# Mutating a minibinder against an M.TaqI-like methyltransferase protein

The target is a Type II methyltransferase M.TaqI-like domain-containing protein from Nitrososphaerota.

Target sequence: MYLPSDDSIFLANIVSRYHGILALEIGTSSGTILRELSKNFRVVVGTDIDFYSLKHMLMMSRNESVICCDAASALHNVKFDLIVSNPPYLPSNKNHVDKSVDGGPTGIEVSIHFLTSALDKLTGDGKILFLFSNLSDTCKLDRFIAKNNLVMKKIAQKDLFYETLQIIELTT

Starting binder: MRPLGLFFAPRDVDLDEVRRLVDEGRWQELRDYMEARGNKVGDDLTDPEDQADVAEVLYMVSGLPR

A model of the two together, with the target as the first chain:
């Protein structure tokens, strides 16, 4: 079970600066970011593949909805003003897999999967807020951004003891 | 504190049936159908604003235009 962390607190602080009509969080887990989003958006949607994390999410505002699916795969024919994600970013340990932190073989694969799912769900002025760590393969992330012709803007950075967290804004 | 507007696992429902019930405004039948399949569709579907919010999310997952 994933609990609030330094990442979530850092991202929640940035999210509070954004406003709009529709917001999506991919990989909402415990709903910490989703609840922050619901303060500034008319309707907010959270997705997570972990059915039980979503089922145990309680005491939420009426404008918050959660959908059990892979990334944004169940969402069709919809555009969001803001899509937010803090995907797991640690490289896989083949002997022990903690899915709450496991980002794939190089730490970035889940991130790229989430970003890929988000690309066709942005309004014309829509933005993706994306948190990542220098513990993952940032070169692969840079190539993904370039390949998809995304405009990247650095929003914030937080230096922790053994890693640096960054929040970037991606637009088309 | 009010429960979630929608908790939804699409694989457990017939999306055409969900869409039809929304389109026909059959909100109690929609709630009964969804909750029998482990989903949650708000507490008070007599309020038109709640109906509109739930409908908006359900149209997103049905893949059909409003």
């Amino acid at each position: 079970m994933y609990l609030p962390s330094d990442d979530s607190i850092f991202l929640a602080n940035i999210v509070s600066r954004y406003h709009g009509i529709l917001a999506l969080e991919i990989g909402t887990s415990s709903g910490t970011i989703l609840r922050e989003l619901s303060k500034n958006f008319r309707v907010v949607v959270g997705t997570d593949i972990d059915f039980y994390s979503l089922k145990h999410m309680l005491m939420m505002s009426r404008n918050e909805s959660v959908i059990c699916c892979d990334a944004a795969s169940a969402l069709h024919n919809v555009k969001f003003d803001l899509i937010v994600s803090n995907p797991p970013y640690l490289p896989s340990n083949k002997n022990h897999v903690d899915k709450s932190v496991d980002g794939g073989p190089t730490g970035i694969e889940v991130s790229i999967h989430f970003l890929t799912s988000a690309l066709d769900k942005l309004t014309g002025d829509g933005k993706i807020l994306f948190l990542f760590s220098n513990l993952s393969d940032t070169c692969k992330l840079d190539r993904f951004i370039a390949k998809n012709n995304l405009v990247m803007k650095k929003i914030a950075q937080k230096d922790l003891f053994y890693e640096t967290l960054q929040i970037i804004e991606l637009t088309t | 504190m009010r429960p979630l507007g929608l908790f939804f696992a699409p694989r457990d429902v017939d999306l055409d049936e969900v869409r039809r019930l929304v389109d026909e405004g059959r909100w109690q039948e929609l709630r009964d159908y969804m909750e029998a399949r482990g989903n949650k569709v708000g507490d008070d579907l007599t309020d038109p604003e709640d109906q509109a919010d739930v409908a908006e999310v359900l149209y997103m997952v049905s893949g059909l235009p409003r």

All structures and binding changes described here are computational predictions, not measurements.

## 1. E to Q at position 56

Binder E56, in helix 3, only grazes target L22, R42 and V43. For the E to Q variant, the predicted interface is about as good as the starting one, so the starting design remains the template, the best design so far.

Q56 still brushes target L22 and V43 but no longer R42. The negative charge seems to contribute little in this setting.

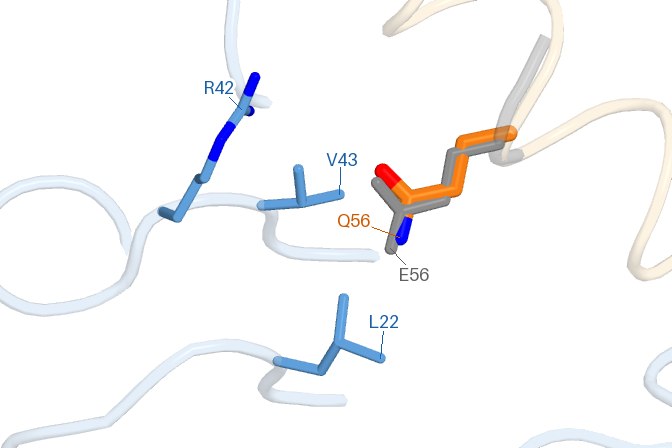
E to Q at position 56, with the old side chain in gray, the new one in orange and target L22, R42 and V43 in blue. These views use one predicted model apiece and draw its polar contacts as dashes; only those that persist from model to model count as bonds in the text.

## 2. M to N at position 60

Binder M60, in helix 3, nestles against target L22, L75 and V78, and its backbone hydrogen-bonds to that of target H76. Predicted binding with asparagine is far worse than the template's, and the mutation is dropped.

The variant has no reliable pose from which to read contacts. Most likely a short, polar amide cannot replace methionine's long, flexible side chain on this hydrophobic patch.

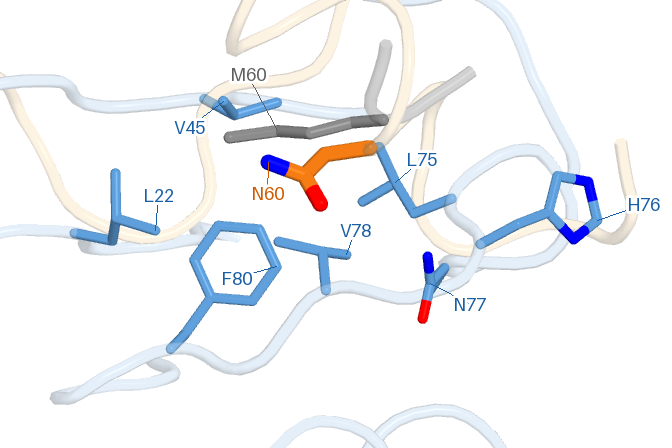
M to N at position 60, laid onto the template's pose, with target L22, V45, L75, H76, N77, V78 and F80.

## 3. F to D at position 7 and D to S at position 53

Binder F7, in a loop, lies against target F51, L54, K55 and V66, while binder D53, in helix 3, forms salt bridges with target R42 and R62. The binder with both mutations is predicted to underperform the template, and the pair is set aside.

Its placement on the target is uncertain. Putting a carboxylate on a largely hydrophobic surface is a plausible cause, but this variant cannot separate that from the change at position 53.

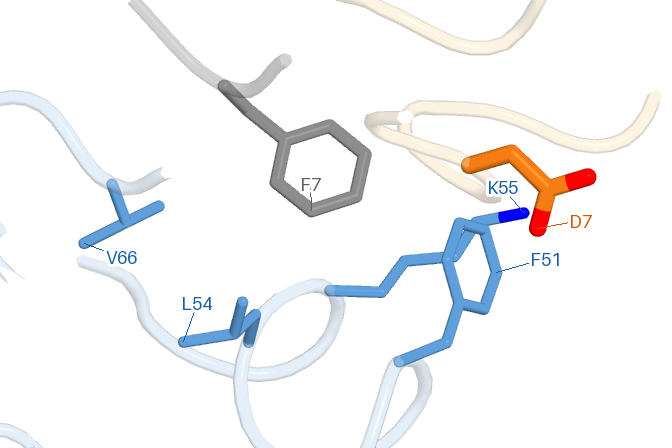
F to D at position 7, laid onto the template's pose, with target F51, L54, K55 and V66.

## 4. R to K at position 2

Binder loop residue R2 sits near target R62, another positive charge. With lysine in its place, binding is expected to stay about the same, and the template is unchanged.

K2 makes no lasting contact with the target. Losing the close approach of like charges brings no clear benefit, which suggests that any repulsion is mild.

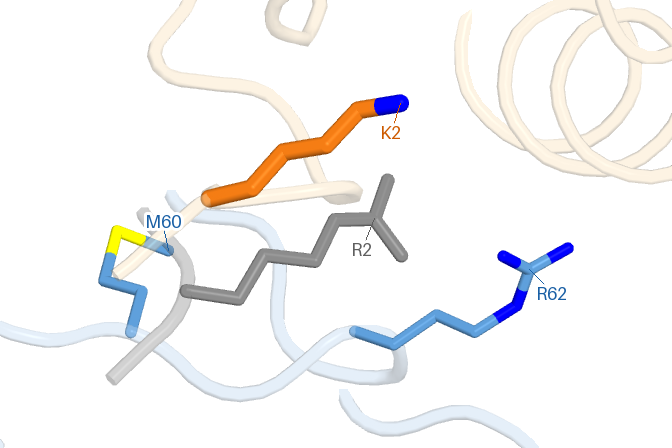
R to K at position 2, with target M60 and R62.

## 5. D to N at position 53

This mutation removes the charge from binder D53, the helix 3 partner of target R42 and R62, while keeping its size. Versus the template, the variant is predicted to bind better, and it becomes the new template.

N53 gives up those salt bridges and only skims target V43, R62 and N63, while binder D47 gains a salt bridge with target R62. That new pairing may compensate, and a neutral amide may be cheaper than a carboxylate to partly strip of water.

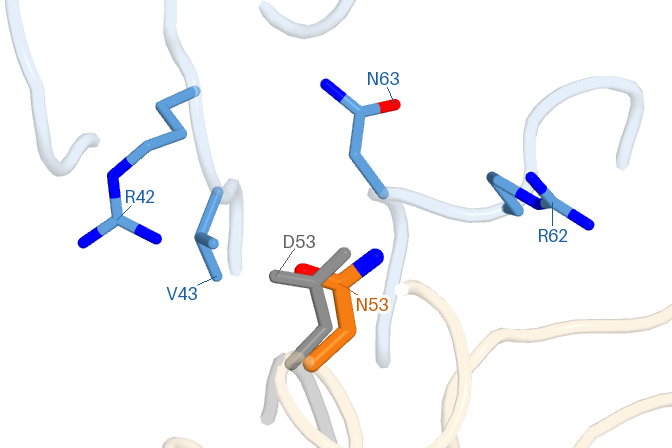
D to N at position 53, with target R42, V43, R62 and N63.

## 6. A to D at position 9

Binder loop residue A9 rests against target F51. The computed outcome of aspartate here is an improvement, and the mutation is carried forward.

D9 touches both F51 and C68 on the target. Elsewhere, binder P10 regains contact with target I67, and binder M60 loses its packing against target L75. No salt bridge appears for D9, so the benefit may come from its longer reach and a better-seated loop.

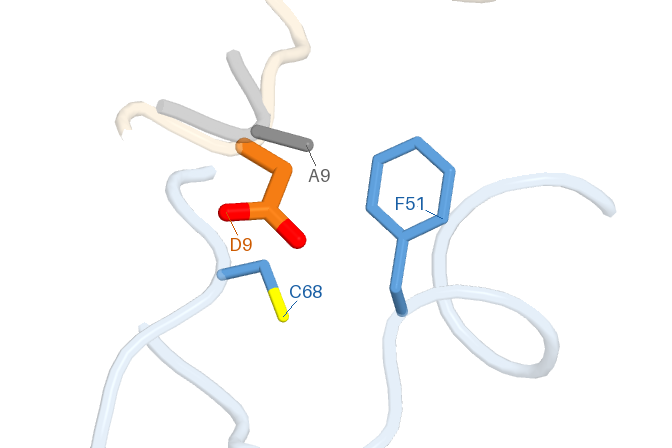
A to D at position 9, with target F51 and C68.

## 7. P to L at position 3

Binder loop residue P3 makes only glancing contact with target M60. For the leucine variant, the modelled interface is essentially no different in strength, so proline stays.

L3 brushes target L58 instead. Trading one marginal contact for another probably buries too little of the leucine to matter.

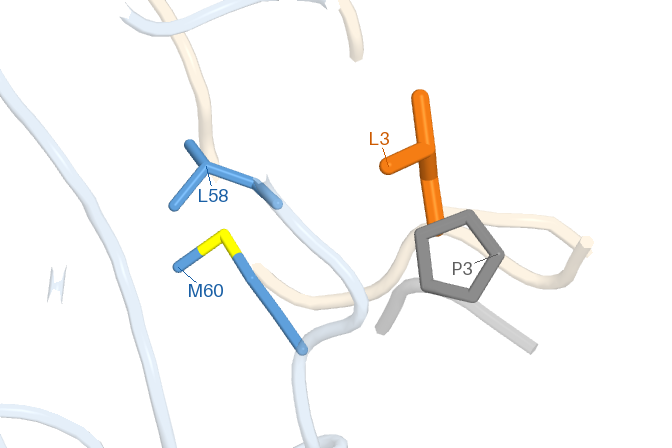
P to L at position 3, with target L58 and M60.

## 8. R to Y at position 66

R66, the binder's C-terminal residue, has no persistent partner on the target. Predicted binding with tyrosine is roughly equal to that of the template, which is retained.

Y66 finds no partner either, although binder P3 now leans on target M60. An aromatic ring presumably offers little without a surface to settle on.

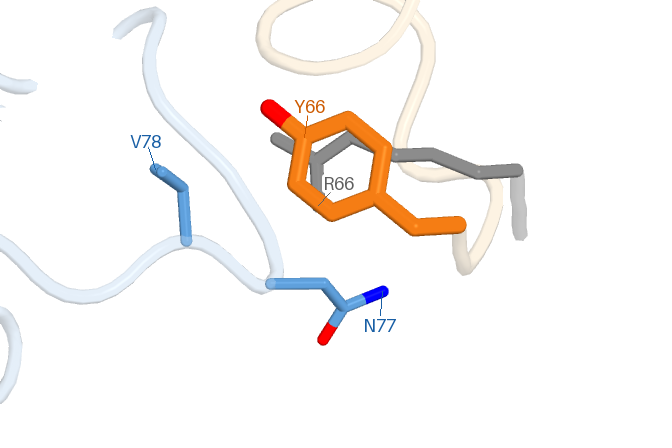
R to Y at position 66, with target N77 and V78.

## 9. V to R at position 61

Binder V61, in helix 3, sits against target I67. The binder with arginine here is predicted to underperform the template by a wide margin, so valine stays.

No trustworthy pose emerges. The likely problem is that a long, charged side chain is hard to accommodate where a compact hydrophobic one meets an isoleucine.

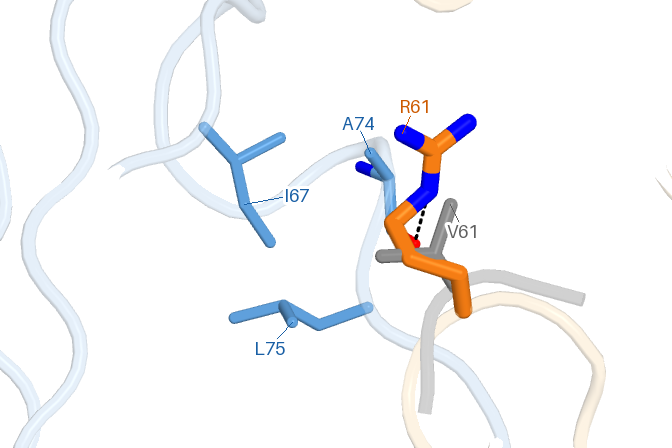
V to R at position 61, with target I67, A74 and L75.

## 10. E to T at position 49

In the current template, binder E49 in helix 3 forms a salt bridge with target R62. With threonine substituted, modelled binding is more or less maintained, and the template stands.

T49 has no stable contact with the target. The bridge appears dispensable, perhaps because other binder acids, such as D50, are available to target R62.

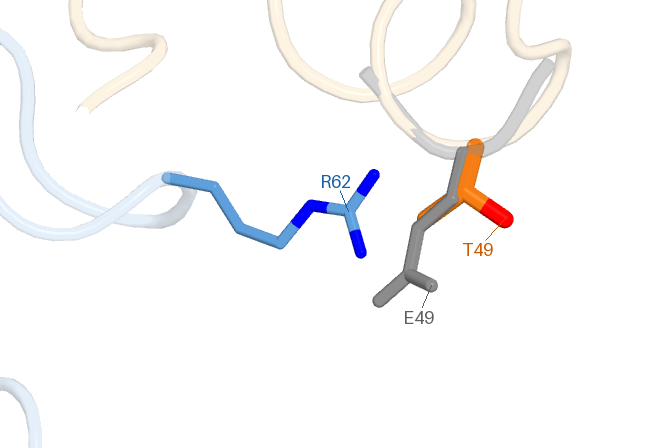
E to T at position 49, with target R62.

## 11. F to L at position 7 and D to R at position 12

Both are binder loop positions: F7 covers target F51, L54, K55 and V66, while D12 has no regular contact. Versus the template, the double variant is predicted to bind better, and both mutations are carried forward.

L7 keeps the same partners, and R12 lies against target F51. Binder E49 gains packing with target R62, while binder F8 and V61 lose theirs with target I67. Leucine preserves the hydrophobic character at position 7, and arginine often sits well on aromatic rings. Either could help, but neither is tested alone.

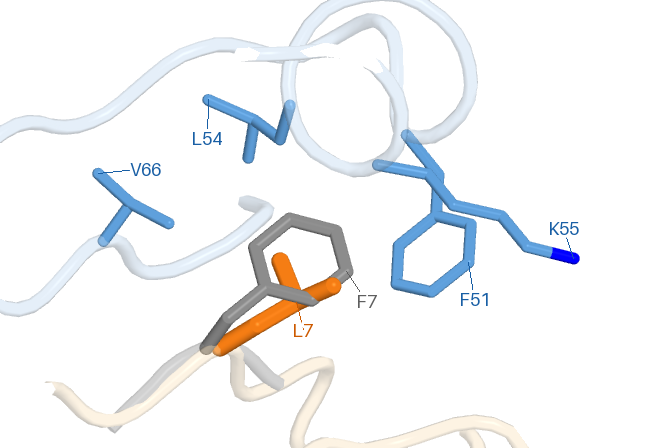
F to L at position 7, with target F51, L54, K55 and V66.

## 12. L to V at position 6

Binder loop residue L6 uses its backbone to hydrogen-bond with target S65 and the backbone of target V66. The computed outcome of valine here is no real change, so leucine remains.

V6 keeps those bonds. Binder V61 regains contact with target I67 as binder P10 loses it, and binder E49 stops packing against target R62. Because the bonds come from the main chain, a smaller aliphatic side chain can probably serve equally well.

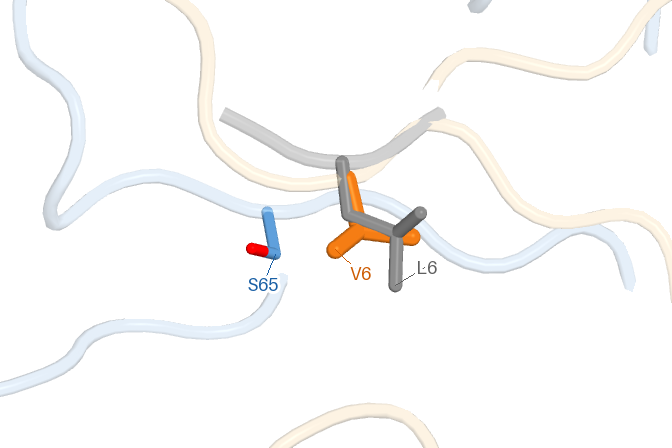
L to V at position 6, with target S65.

## 13. L to F at position 6 and D to N at position 50

Binder L6 makes its backbone bonds to target S65 and V66, and binder D50, in helix 3, forms a salt bridge with target R62. For this double variant, the predicted interface is far weaker, and neither mutation is kept.

F6 retains the bond to target V66 but presses against S65 instead of hydrogen-bonding to it. N50 holds target R62 with a hydrogen bond in place of the salt bridge. Binder P3 and V61 gain contacts with target M59 and I67, respectively. The loss could reflect the bulky ring, the missing charge or both.

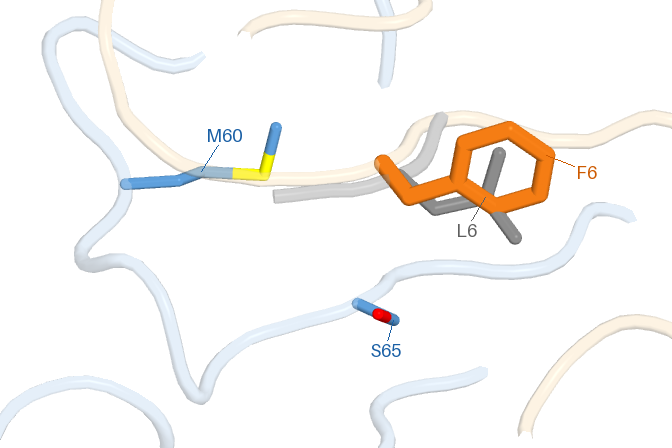
L to F at position 6, with target M60 and S65.

## 14. L to P at position 64

Binder L64, in the loop after helix 3, makes no sustained contact with the target. Predicted binding with proline is better than the template's, and this variant takes over as template.

P64 has no sustained contact either, so the contacts do not explain the gain. Proline may stiffen the tail, but that is conjecture.

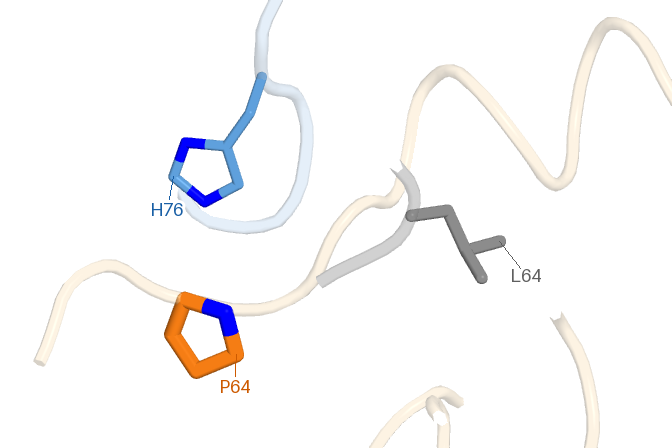
L to P at position 64, with the old binder laid onto the new pose and target H76 shown.

## 15. E to W at position 49

Binder E49 now both lies against target R62 and forms a salt bridge with it. The binder with tryptophan here roughly matches the template in predicted binding and is not adopted.

W49 rests on target R62 and N63, and binder N53 gains a hydrogen bond to the backbone of target R62. These might offset the lost bridge, but since threonine is also neutral, this position more likely just contributes little.

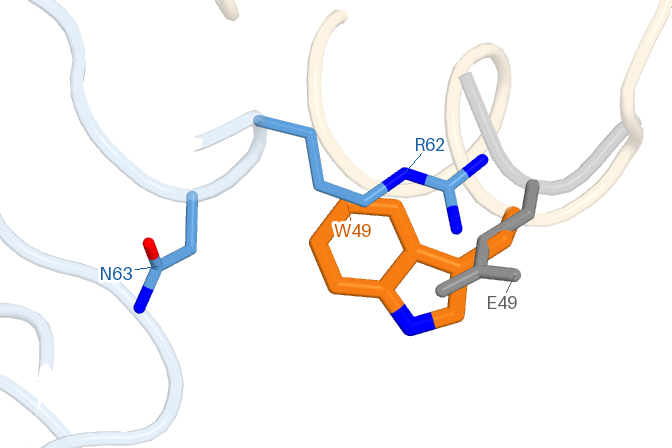
E to W at position 49, with target R62 and N63.

## 16. R to K at position 2

In the present template, binder R2 lightly brushes target M59, M60 and S61. With lysine substituted in this background, binding is expected to hold about level, so arginine stays.

K2 sits near the like charge of target R62. Binder L4 gains contact with target M60, while binder M60 loses its packing against target L22. The choice between these basic residues seems unimportant in either background.

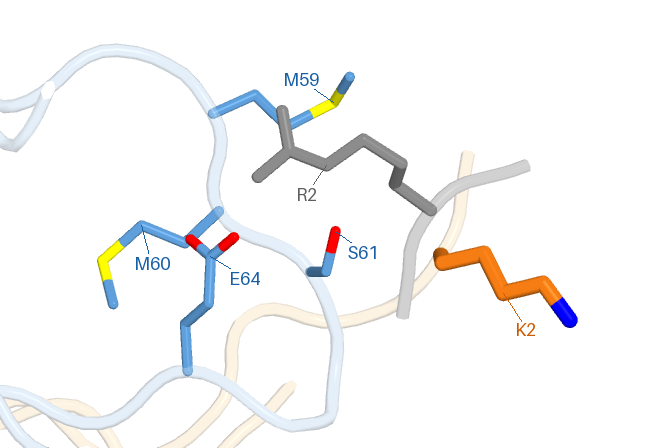
R to K at position 2, with target M59, M60, S61 and E64.

## 17. D to G at position 9

Binder D9 sits against target F51 and C68. Versus the template, the glycine variant is predicted to bind worse, and aspartate is retained.

G9 hardly reaches either residue, and binder L6 loses its backbone hydrogen bond to target S65. As aspartate also beats alanine, some side-chain bulk appears useful here, and glycine may additionally loosen the loop.

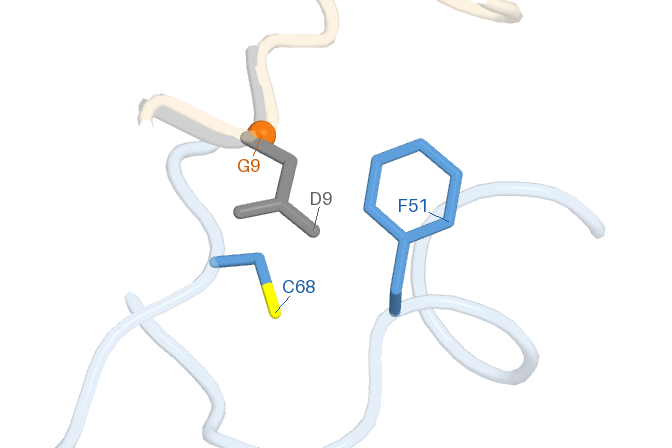
D to G at position 9, with target F51 and C68.

## 18. S to L at position 62

Binder S62, in helix 3, just grazes target N77. The computed outcome of leucine here is an improvement, and the mutation is kept.

L62 itself has no consistent target contact. Binder Y59 gains a backbone hydrogen bond to target N77, while binder M60 loses packing against target L22. The effect is probably indirect: leucine favors helices more than serine does and may help position this end of helix 3.

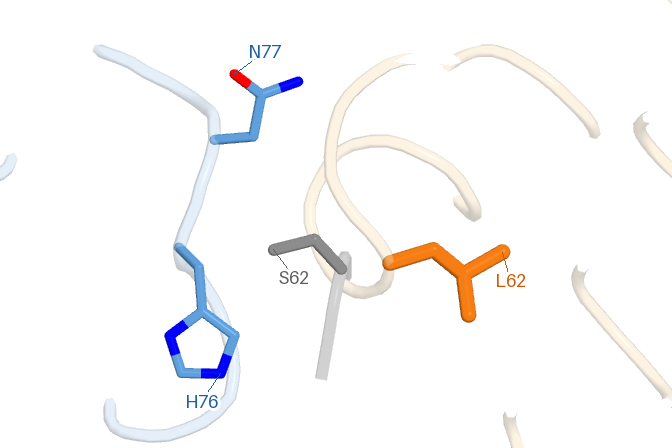
S to L at position 62, with target H76 and N77.

## The resulting design

The best design overall is variant 18, which is predicted to bind far better than the start and has a confidently modelled interface. It carries F to L at position 7, A to D at 9, D to R at 12, D to N at 53, S to L at 62 and L to P at 64.

Final binder: MRPLGLLFDPRRVDLDEVRRLVDEGRWQELRDYMEARGNKVGDDLTDPEDQANVAEVLYMVLGPPR

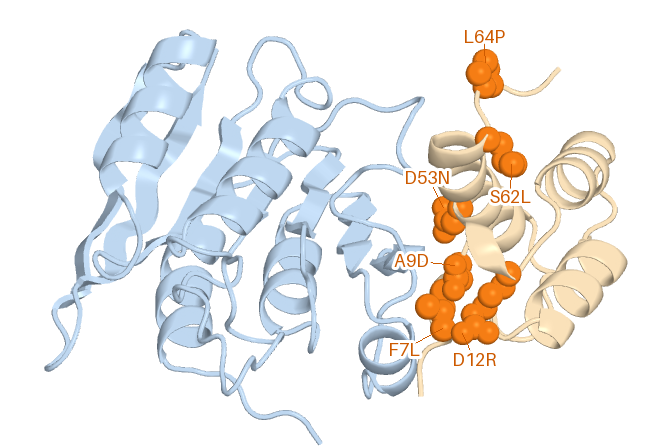
The whole final complex, with the target in pale blue, the binder in pale orange and side chains that differ from the start as orange spheres.

## What this target wants from a binder

The predictions favor a binder loop whose backbone, at positions 6 and 8, pairs with target V66 and C68. Leucine or valine suits position 6. Position 7 does well with a hydrophobic side chain against target F51, L54, K55 and V66. Aspartate is preferred to alanine or glycine at 9, and arginine at 12 adds contact with target F51, though it is only tested alongside leucine at 7.

On helix 3, they favor hydrophobic residues at 60 and 61. In the final design, binder M60 meets target V45, L75 and V78, and binder V61 meets target A74. Binder D50 and E56 pair with target R62 and R42, respectively, but not every acid is needed: asparagine is preferred at 53, glutamine is tolerated at 56 in the starting design, and 49 accepts very different side chains. Leucine at 62 and proline at 64 are favored without steady contacts of their own.

The predictions argue against a short polar residue at binder position 60, a large charged one at 61 and glycine at 9. They also disfavor aspartate at 7 combined with serine at 53, and phenylalanine at 6 combined with asparagine at 50.